User: The target is the curli minor subunit CsgB from Escherichia coli.

Target sequence: RGCNPTSSKFIHTWLRFGEIMRGSLSAQLRQGGSKLLAVVAQEGSSNRAKIDQTGDYNLAYIDQAGSANDASISQGAYGNTAMIIQKGSGNKANITQYGTQKTAIVVQRQSQMAIRVTQR

Starting binder: QDVDVEATPGSSAVVMPGNKPFRRKIRKLAEKADEAKSEEAQRQALRDIRKAGEEEAAKAAKKHGPRVYNQ

Predicted starting complex, target first:
């Protein structure tokens, strides 16, 4: 087999506009498996992102623009896609995927919203 | 039945089985962002990912309503 079983990727970036992008940004990642993809894009301040991926072929994307947003993605099995997009302040989102080949997308544009999605 | 969603009113969540075309699109955009040669190119790729996710969520919400469950 020609595939590299450890070819998982983590892309963490923060967007900078002059000197305004500061504050506490936190991203935590655990990847235990192959062909995993995690992207964390954070701008603003005090945003927290956590991605925990096991299994294979899982894709996680967290995009936080604003302040004090909290996002967590936990994926197992294989072929799952999770996306959290937070644009306001103080939002909280959690996606947990235990099954296979599931897709969940959370979009929070207001403030102080909370959502938890569990797919089995 | 296999999906549990607890949400503050106004939150949007979209769940669906599979969706390989969407997944492939996001993966390609993420690779483009990782390989970008300039900050502008990386920002554009990340904006494209955001747009793709928002469009996919809006498409599913239009079909099934704001809180959409796995079909």
């Amino acid at each position: 087999r020609g595939c590299n079983p450890t070819s998982s990727k983590f892309i963490h970036t923060w967007l900078r506009f002059g000197e305004i992008m500061r504050g506490s940004l936190s991203a935590q990642l655990r990847q235990g498996g192959s062909k995993l993809l995690a992207v964390v894009a954070q701008e603003g301040s005090s945003n927290r992102a956590k991605i925990d991926q096991t299994g294979d072929y899982n894709l996680a994307y967290i995009d936080q623009a604003g302040s004090a947003n909290d996002a967590s993605i936990s994926q197992g099995a294989y072929g799952n896609t999770a996306m959290i997009i937070q644009k306001g302040s103080g939002n909280k989102a959690n996606i947990t995927q235990y099954g296979t080949q599931k897709t969940a997308i959370v979009v929070q544009r207001q403030s102080q919203m909370a959502i938890r999605v569990t797919q089995r | 039945q296999d999906v549990d969603v607890e949400a503050t009113p106004g939150s949007s969540a979209v769940v669906m089985p599979g969706n390989k075309p969407f997944r492939r699109k996001i993966r390609k955009l993420a690779e483009k962002a990782d390989e970008a040669k300039s900050e502008e190119a990386q920002r554009q790729a990340l904006r494209d990912i955001r747009k793709a996710g928002e469009e996919e969520a809006a498409k599913a919400a239009k079909k099934h309503g704001p809180r959409v469950y796995n079909q």

Every structure and binding verdict here is predicted from a modelled interface, not measured.

For the first round, evaluate the effect of the binder replacements S12I and V14A on affinity.

Expert: Predicted affinity increases greatly, and this becomes the parent, the design that later replacements build on. Binder positions 12 and 14 keep their strand's backbone hydrogen bonds to target V107 and I105, while binder T8 loses target M113. These contacts don't explain the gain, though isoleucine generally suits a strand better than serine.

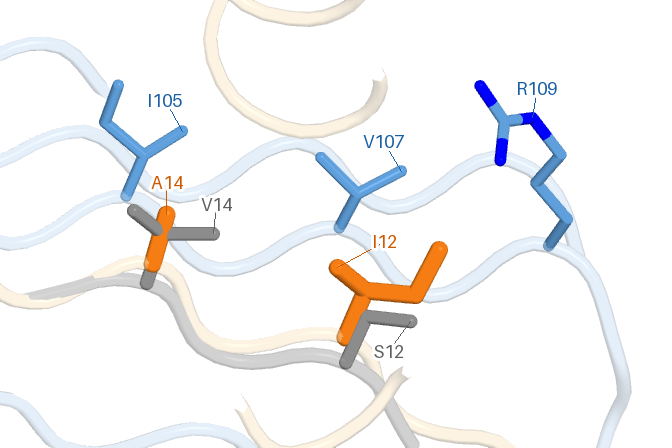
S12I and V14A beside target I105, V107 and R109, with old side chains gray, new ones orange and target residues blue. Only one of the repeated predictions is pictured each time, with dashes for its possible hydrogen bonds; the text follows the consensus of the predictions, so the two can differ.

User: For F22W, E56A and A57Y, indicate the direction of any change in binding.

Expert: Sharply downward, as predicted, so the parent stays. In the binder's helices, W22 adds target T81 to its M83 and I105 contacts, A56 nearly lets go of I105, and position 57 shifts from I105 to V107. Binder G18 loses its hydrogen bonds to target Q101 and T103, so the larger rings may displace that loop.

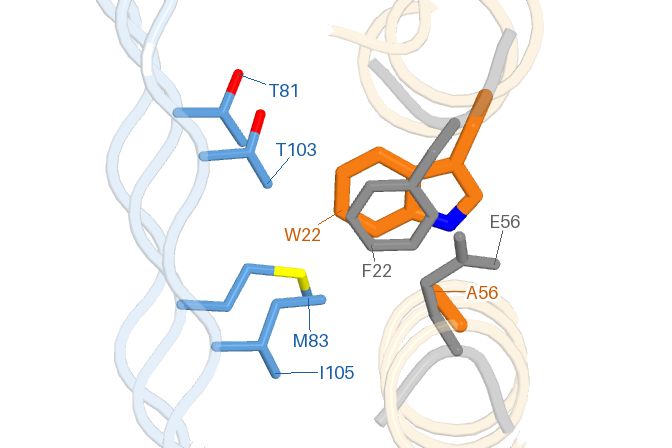
F22W and E56A near target T81, M83, T103 and I105.

User: What do D4N, E6R and R23I do to affinity?

Expert: They lower predicted affinity greatly and are dropped. No reliable bound arrangement emerges, so the new contacts are unknown. In the parent, binder E6 forms a salt bridge with target R116, which arginine would repel. Binder R23 hydrogen-bonds to target Y57, N80 and T81, which an isoleucine side chain cannot do.

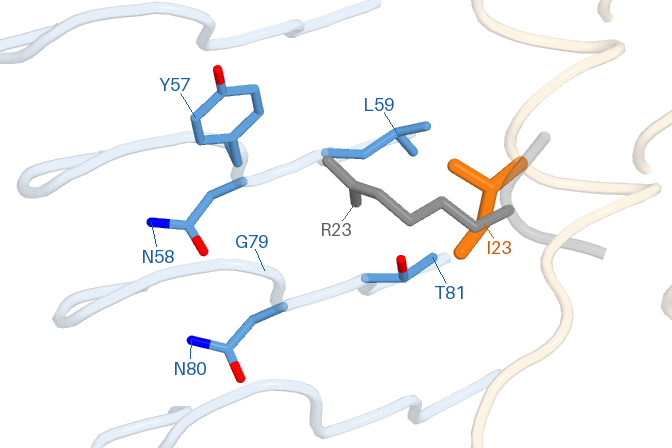
R23I with target Y57, L59, G79, N80 and T81.

User: What's the effect of D2T, D4L, E31W and E54Q on binding?

Expert: Negative, and strongly so in the prediction. Binder positions 2 and 4 lose their backbone bonds to target R120 and T118, suggesting that the first strand peels away. Neutral Q54 gives up salt bridges to target K87 and R109, and W31 only grazes target K9. The parent stays.

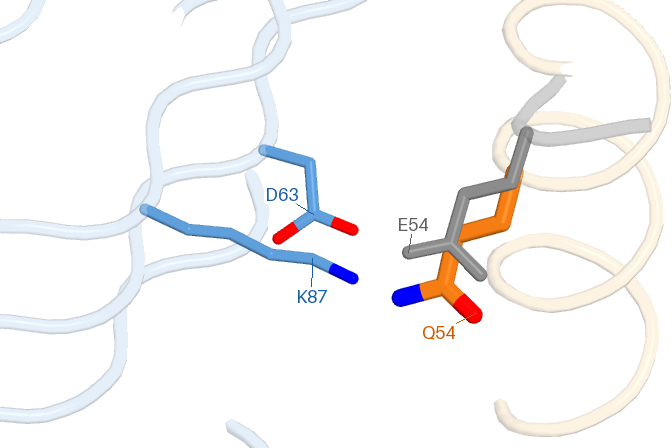
E54Q near target D63 and K87, with the old binder overlaid on the new pose.

User: Describe the binding consequence of D2W and A13W.

Expert: Decline, by prediction, so neither is kept. Binder W2 retains its backbone bond to target R120 and also leans against it. On the second strand, W13 presses on target V106 and I115, which alanine only brushed. The added contact brings no net benefit, perhaps because tryptophan crowds the paired strands.

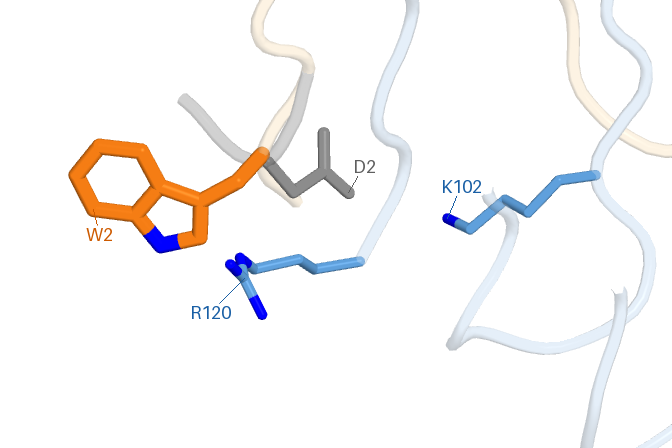
D2W beside target K102 and R120.

User: Would the binder bind better or worse after D4R, R23Y, A30V and E54D?

Expert: Worse, the prediction suggests, and the parent stays. Binder R4 keeps its backbone bond, and V30 settles against target L37 and V39. However, Y23 lacks arginine's hydrogen bonds to target N80 and T81, and the shorter D54 reaches target R109 but no longer K87 or I85. Those losses may outweigh the new packing.

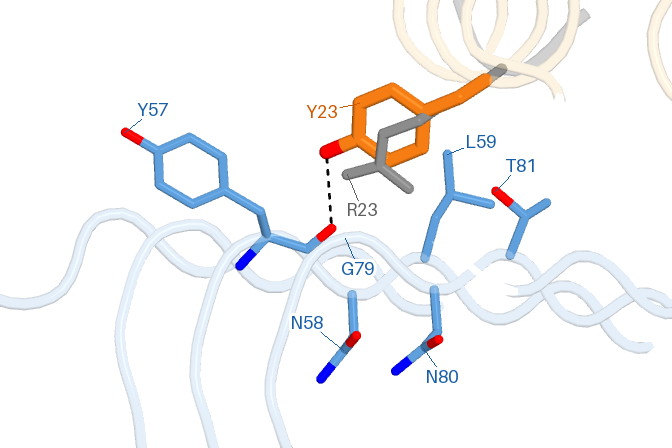
R23Y with target Y57, L59, N80 and T81.

User: Evaluate the effect of A14M, F22I and R23I on affinity.

Expert: Predicted affinity decreases greatly, so these are discarded. Binder M14 gains side-chain contact with target I105, but I22 loses the ring's hold on target M83 and I105. I23 rests on target T81 and T103 without arginine's hydrogen bonds, and binder I26 leaves target L59, suggesting that the first helix slips.

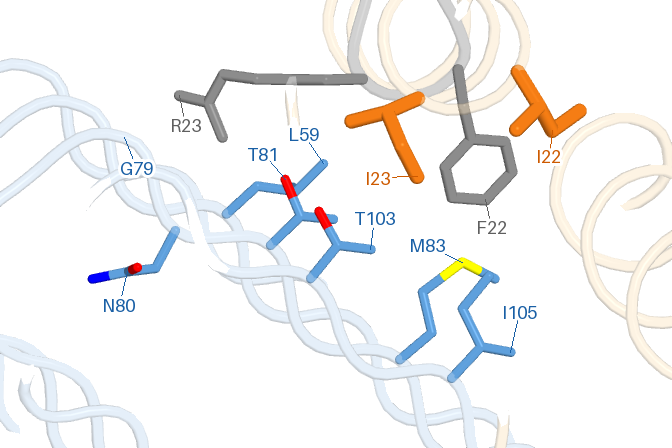
R23I and F22I among target L59, T81, M83, T103 and I105.

User: For R23F, R27E, Q42K and R67L, which way does binding move?

Expert: Upward: predicted binding improves, making this the parent. Binder F23 trades arginine's hydrogen bonds for a ring lying against target Y57 and L59, plausibly a good match for that nonpolar patch. E27 has less contact with target L37 than arginine had, and K42 and L67 make no lasting contact. No single replacement can be credited.

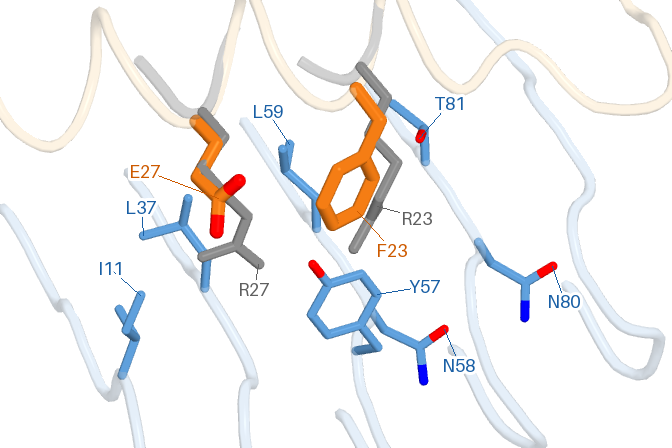
R23F and R27E near target L37, Y57, L59 and T81.

User: What do F23Y, L46I and A61I do to affinity?

Expert: They raise predicted affinity, and all three carry forward. Binder Y23 keeps target Y57 and L59, adds L37 and N58, and hydrogen-bonds to the K35 backbone, which phenylalanine's ring cannot do. In the second helix, position 46 swaps a backbone bond to target Y61 for contact with F17, and I61 newly reaches target V107. Tyrosine at 23 also appears in an earlier losing set, so context seems to matter.

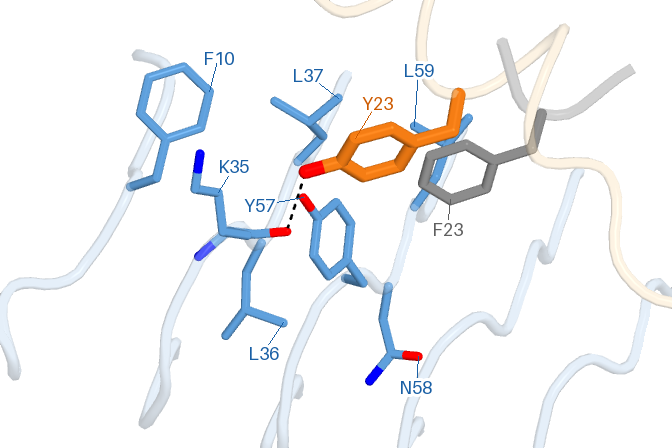
F23Y with target K35, L37, Y57, N58 and L59.

User: What's the effect of R24I, E27K, D34G and E54D?

Expert: Neutral, in the prediction, so the parent stays. Binder positions 24, 27 and 34, on the first helix, have little or no target contact before or after. D54 preserves both the salt bridge to target K87 and the like-charge encounter with target D63, which may explain the similar result.

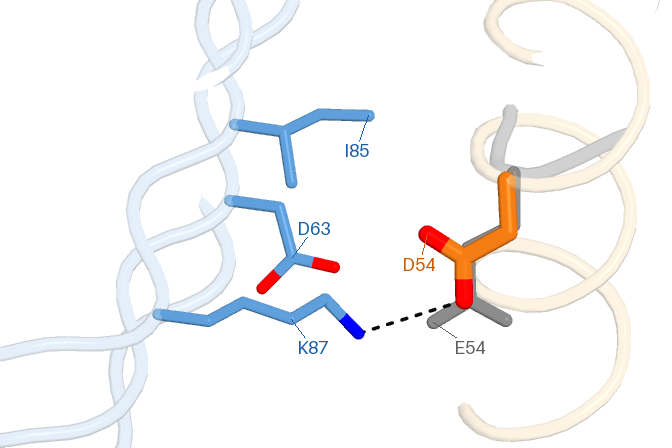
E54D near target D63, I85 and K87.

User: Give a verdict on the binding consequence of A7E and A57L.

Expert: Decline, predicted to be large, and both are dropped. Binder A7 sits against target I115, a hydrophobic partner that charged E7 hardly meets. L57 gains firmer contact with target I105 and V107, but binder V3 and V5 lose target Q119 and V117, suggesting a loosened first strand.

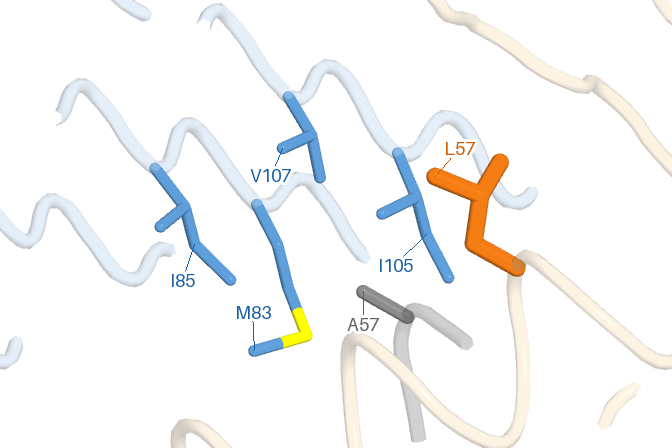
A57L with target M83, I85, I105 and V107.

User: Would binding be better or worse after Q1M, S11N, P17A and E31L?

Expert: Neither; it is expected to be similar, and the parent stays. Binder N11 keeps serine's contacts with target Q108 and I115, adding M113 and a hydrogen bond to the A114 backbone. M1 loses target K102, A17 retains the backbone bond to target T103, and position 31 remains off the interface.

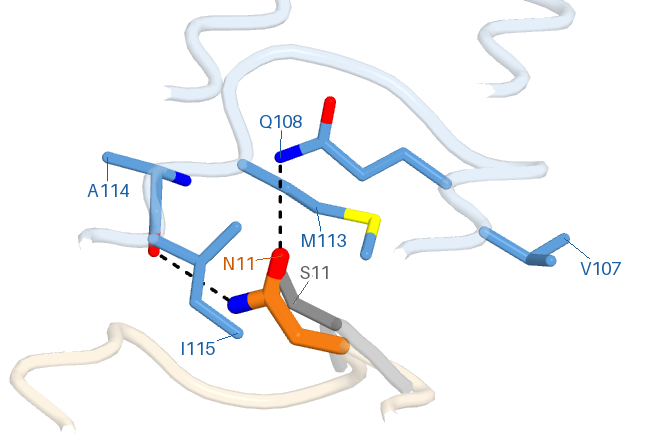
S11N beside target Q108, M113, A114 and I115.

User: Evaluate the effect of T8P, P17L and E27R on affinity.

Expert: Modelled affinity decreases greatly, so none is kept. Binder T8, in a loop, hydrogen-bonds to target A114 through both backbone and side chain. Proline has neither an amide hydrogen nor a hydroxyl and merely rests there. L17 trades a backbone bond to target T103 for contact with K102, while position 27 stays marginal. The lost bonds are a likely cause.

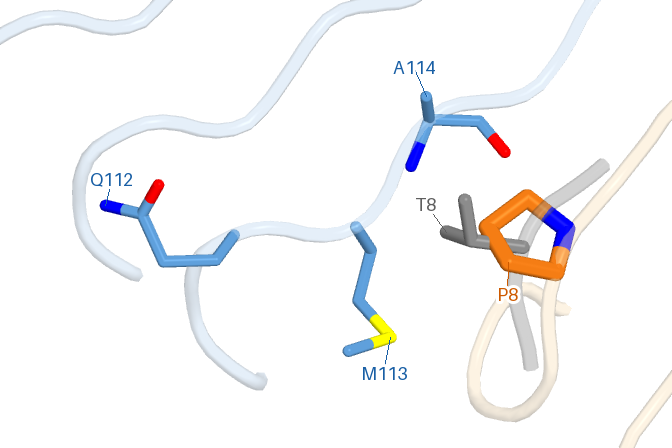
T8P next to target Q112, M113 and A114.

User: For S11N, M16Y, E27R and K63Q, indicate the direction of any change.

Expert: No directional change is predicted, and the parent remains. Binder N11 again adds target M113 and A114. Y16 keeps the strand's hold on target T103 and adds I105, while Q63 stays clear of the target. R27 approaches the similarly charged target K35, possibly offsetting the new contacts.

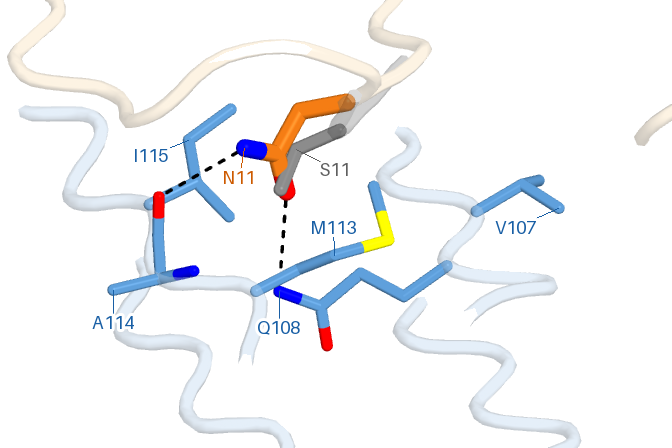
S11N with target V107, Q108, M113, A114 and I115.

User: What do V3R and V15N do to affinity?

Expert: They lower it greatly in the prediction and are discarded. These binder valines, on the first and second strands, lie against target Q119 and A104 respectively. Neither polar replacement holds a contact. Valine probably helps both by packing compactly and by favoring strand geometry.

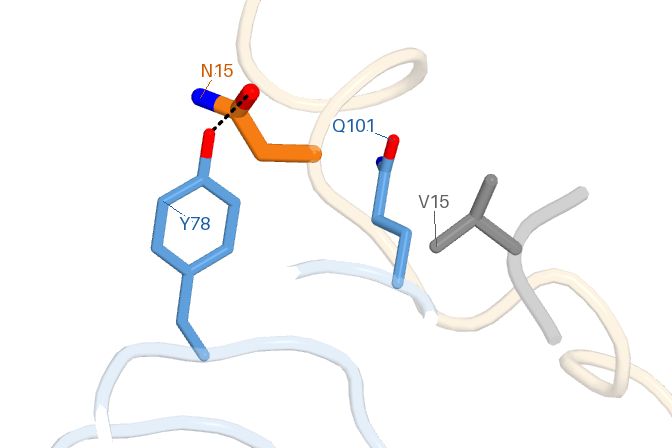
V15N with target Y78 and Q101, the old binder overlaid on the new pose.

User: What's the effect of Q1Y, T8W, A14I and G18N?

Expert: Negative, by a wide predicted margin, so the parent stays. Binder positions 8, 14 and 18 keep their backbone bonds, and N18 adds packing against target Q101. But W8 loses threonine's side-chain bond to target A114, and Y1 largely releases target K102. These modest changes don't clearly explain so large a drop.

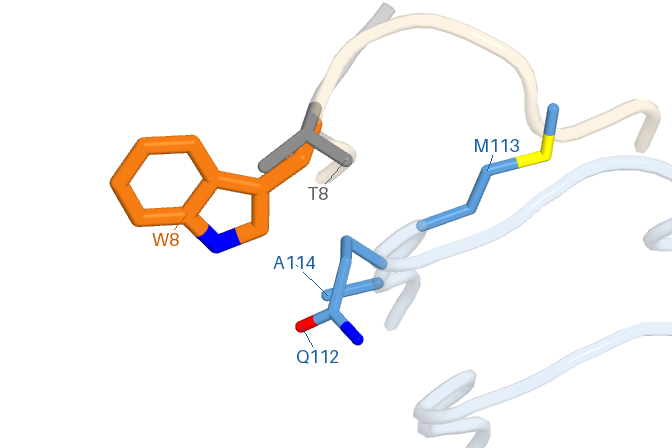
T8W beside target Q112, M113 and A114.

User: Describe the consequence of A7I, A13M and G53A.

Expert: Decline, a steep one as modelled, and none carries forward. Binder I7 and M13 both press on target I115, while A53 meets target Y61 and M83, which glycine only skimmed. Binder Q1, V3 and I49 lose contacts, so the extra bulk may push the surfaces apart.

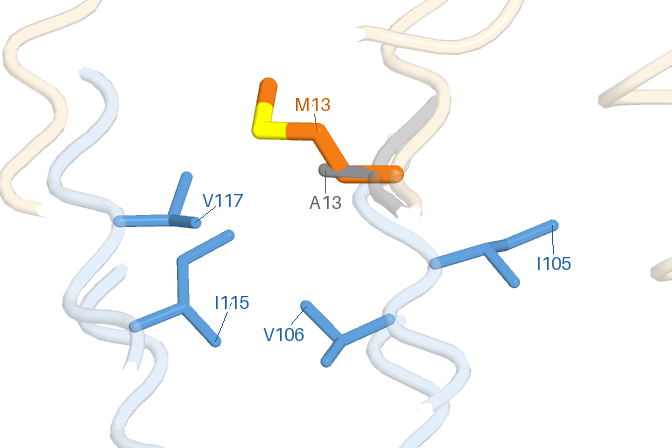
A13M among target I105, V106, I115 and V117.

User: Would the binder bind better or worse after Q1K, A14V, M16E and G53E?

Expert: Much worse, according to the prediction, so the parent stays. Binder V14 and E16 keep their strand bonds, but K1 loses target K102. E53 puts bulk and charge against target Y61 and M83. It plausibly acts as a wedge, since binder F22 and E56 lose M83 and binder I49 loses its bond to Y61.

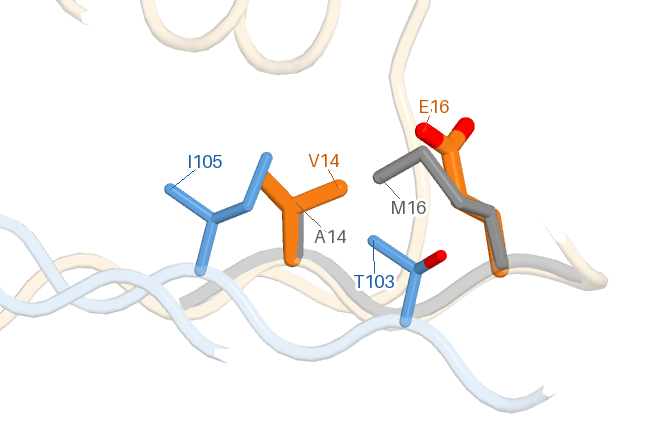
M16E and A14V beside target T103 and I105.

User: Which design is best overall?

Expert: The parent from the ninth round, predicted to bind far better than the start. It carries S12I, V14A, R23Y, R27E, Q42K, L46I, A61I and R67L.

Final binder: QDVDVEATPGSIAAVMPGNKPFYRKIEKLAEKADEAKSEEAKRQAIRDIRKAGEEEAAKAIKKHGPLVYNQ

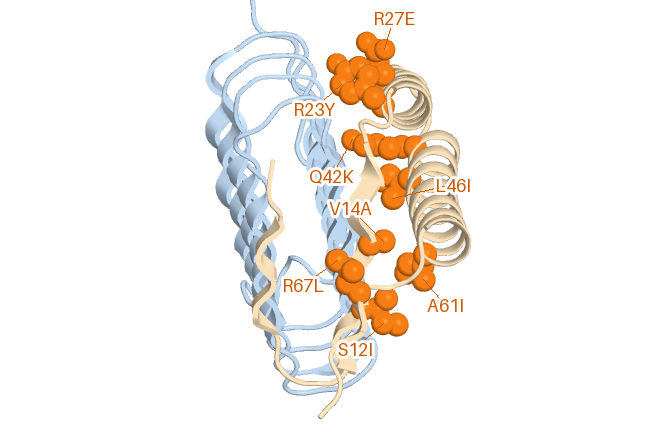
The final complex, with the target pale blue, the binder pale orange and side chains that differ from the start as orange spheres.

User: What does this target want from a binder?

Expert: The predictions favor two strands paired with the target's own, plus helices covering the adjoining face. Every round combines replacements, so preferences at single positions are inferences.

Binder positions 2, 4, 6 and 8 bond through their backbones to target R120, T118, R116 and A114, and positions 12, 14, 16 and 18 to target V107, I105, T103 and Q101. Compact nonpolar side chains suit binder positions 3, 5 and 15, with threonine at 8, isoleucine at 12 and alanine at 14.

On the helices, the predictions favor binder F22 against target L59, T81 and M83, and Y23 against target L37, Y57 and L59, bonded to the K35 backbone. Binder isoleucines 26, 46, 49 and 61 cover nonpolar patches. Binder R50 pairs with target E43 and D63, and an acid at binder position 54 with target K87.

The predictions disfavor proline or tryptophan at binder position 8, polar replacements for the valines at 3 and 15, and isoleucine in place of the rings at 22 and 23. Every set that enlarges the alanine at 7, 13, 14 or 57, or the glycine at 53, also fares worse, even when it adds contacts.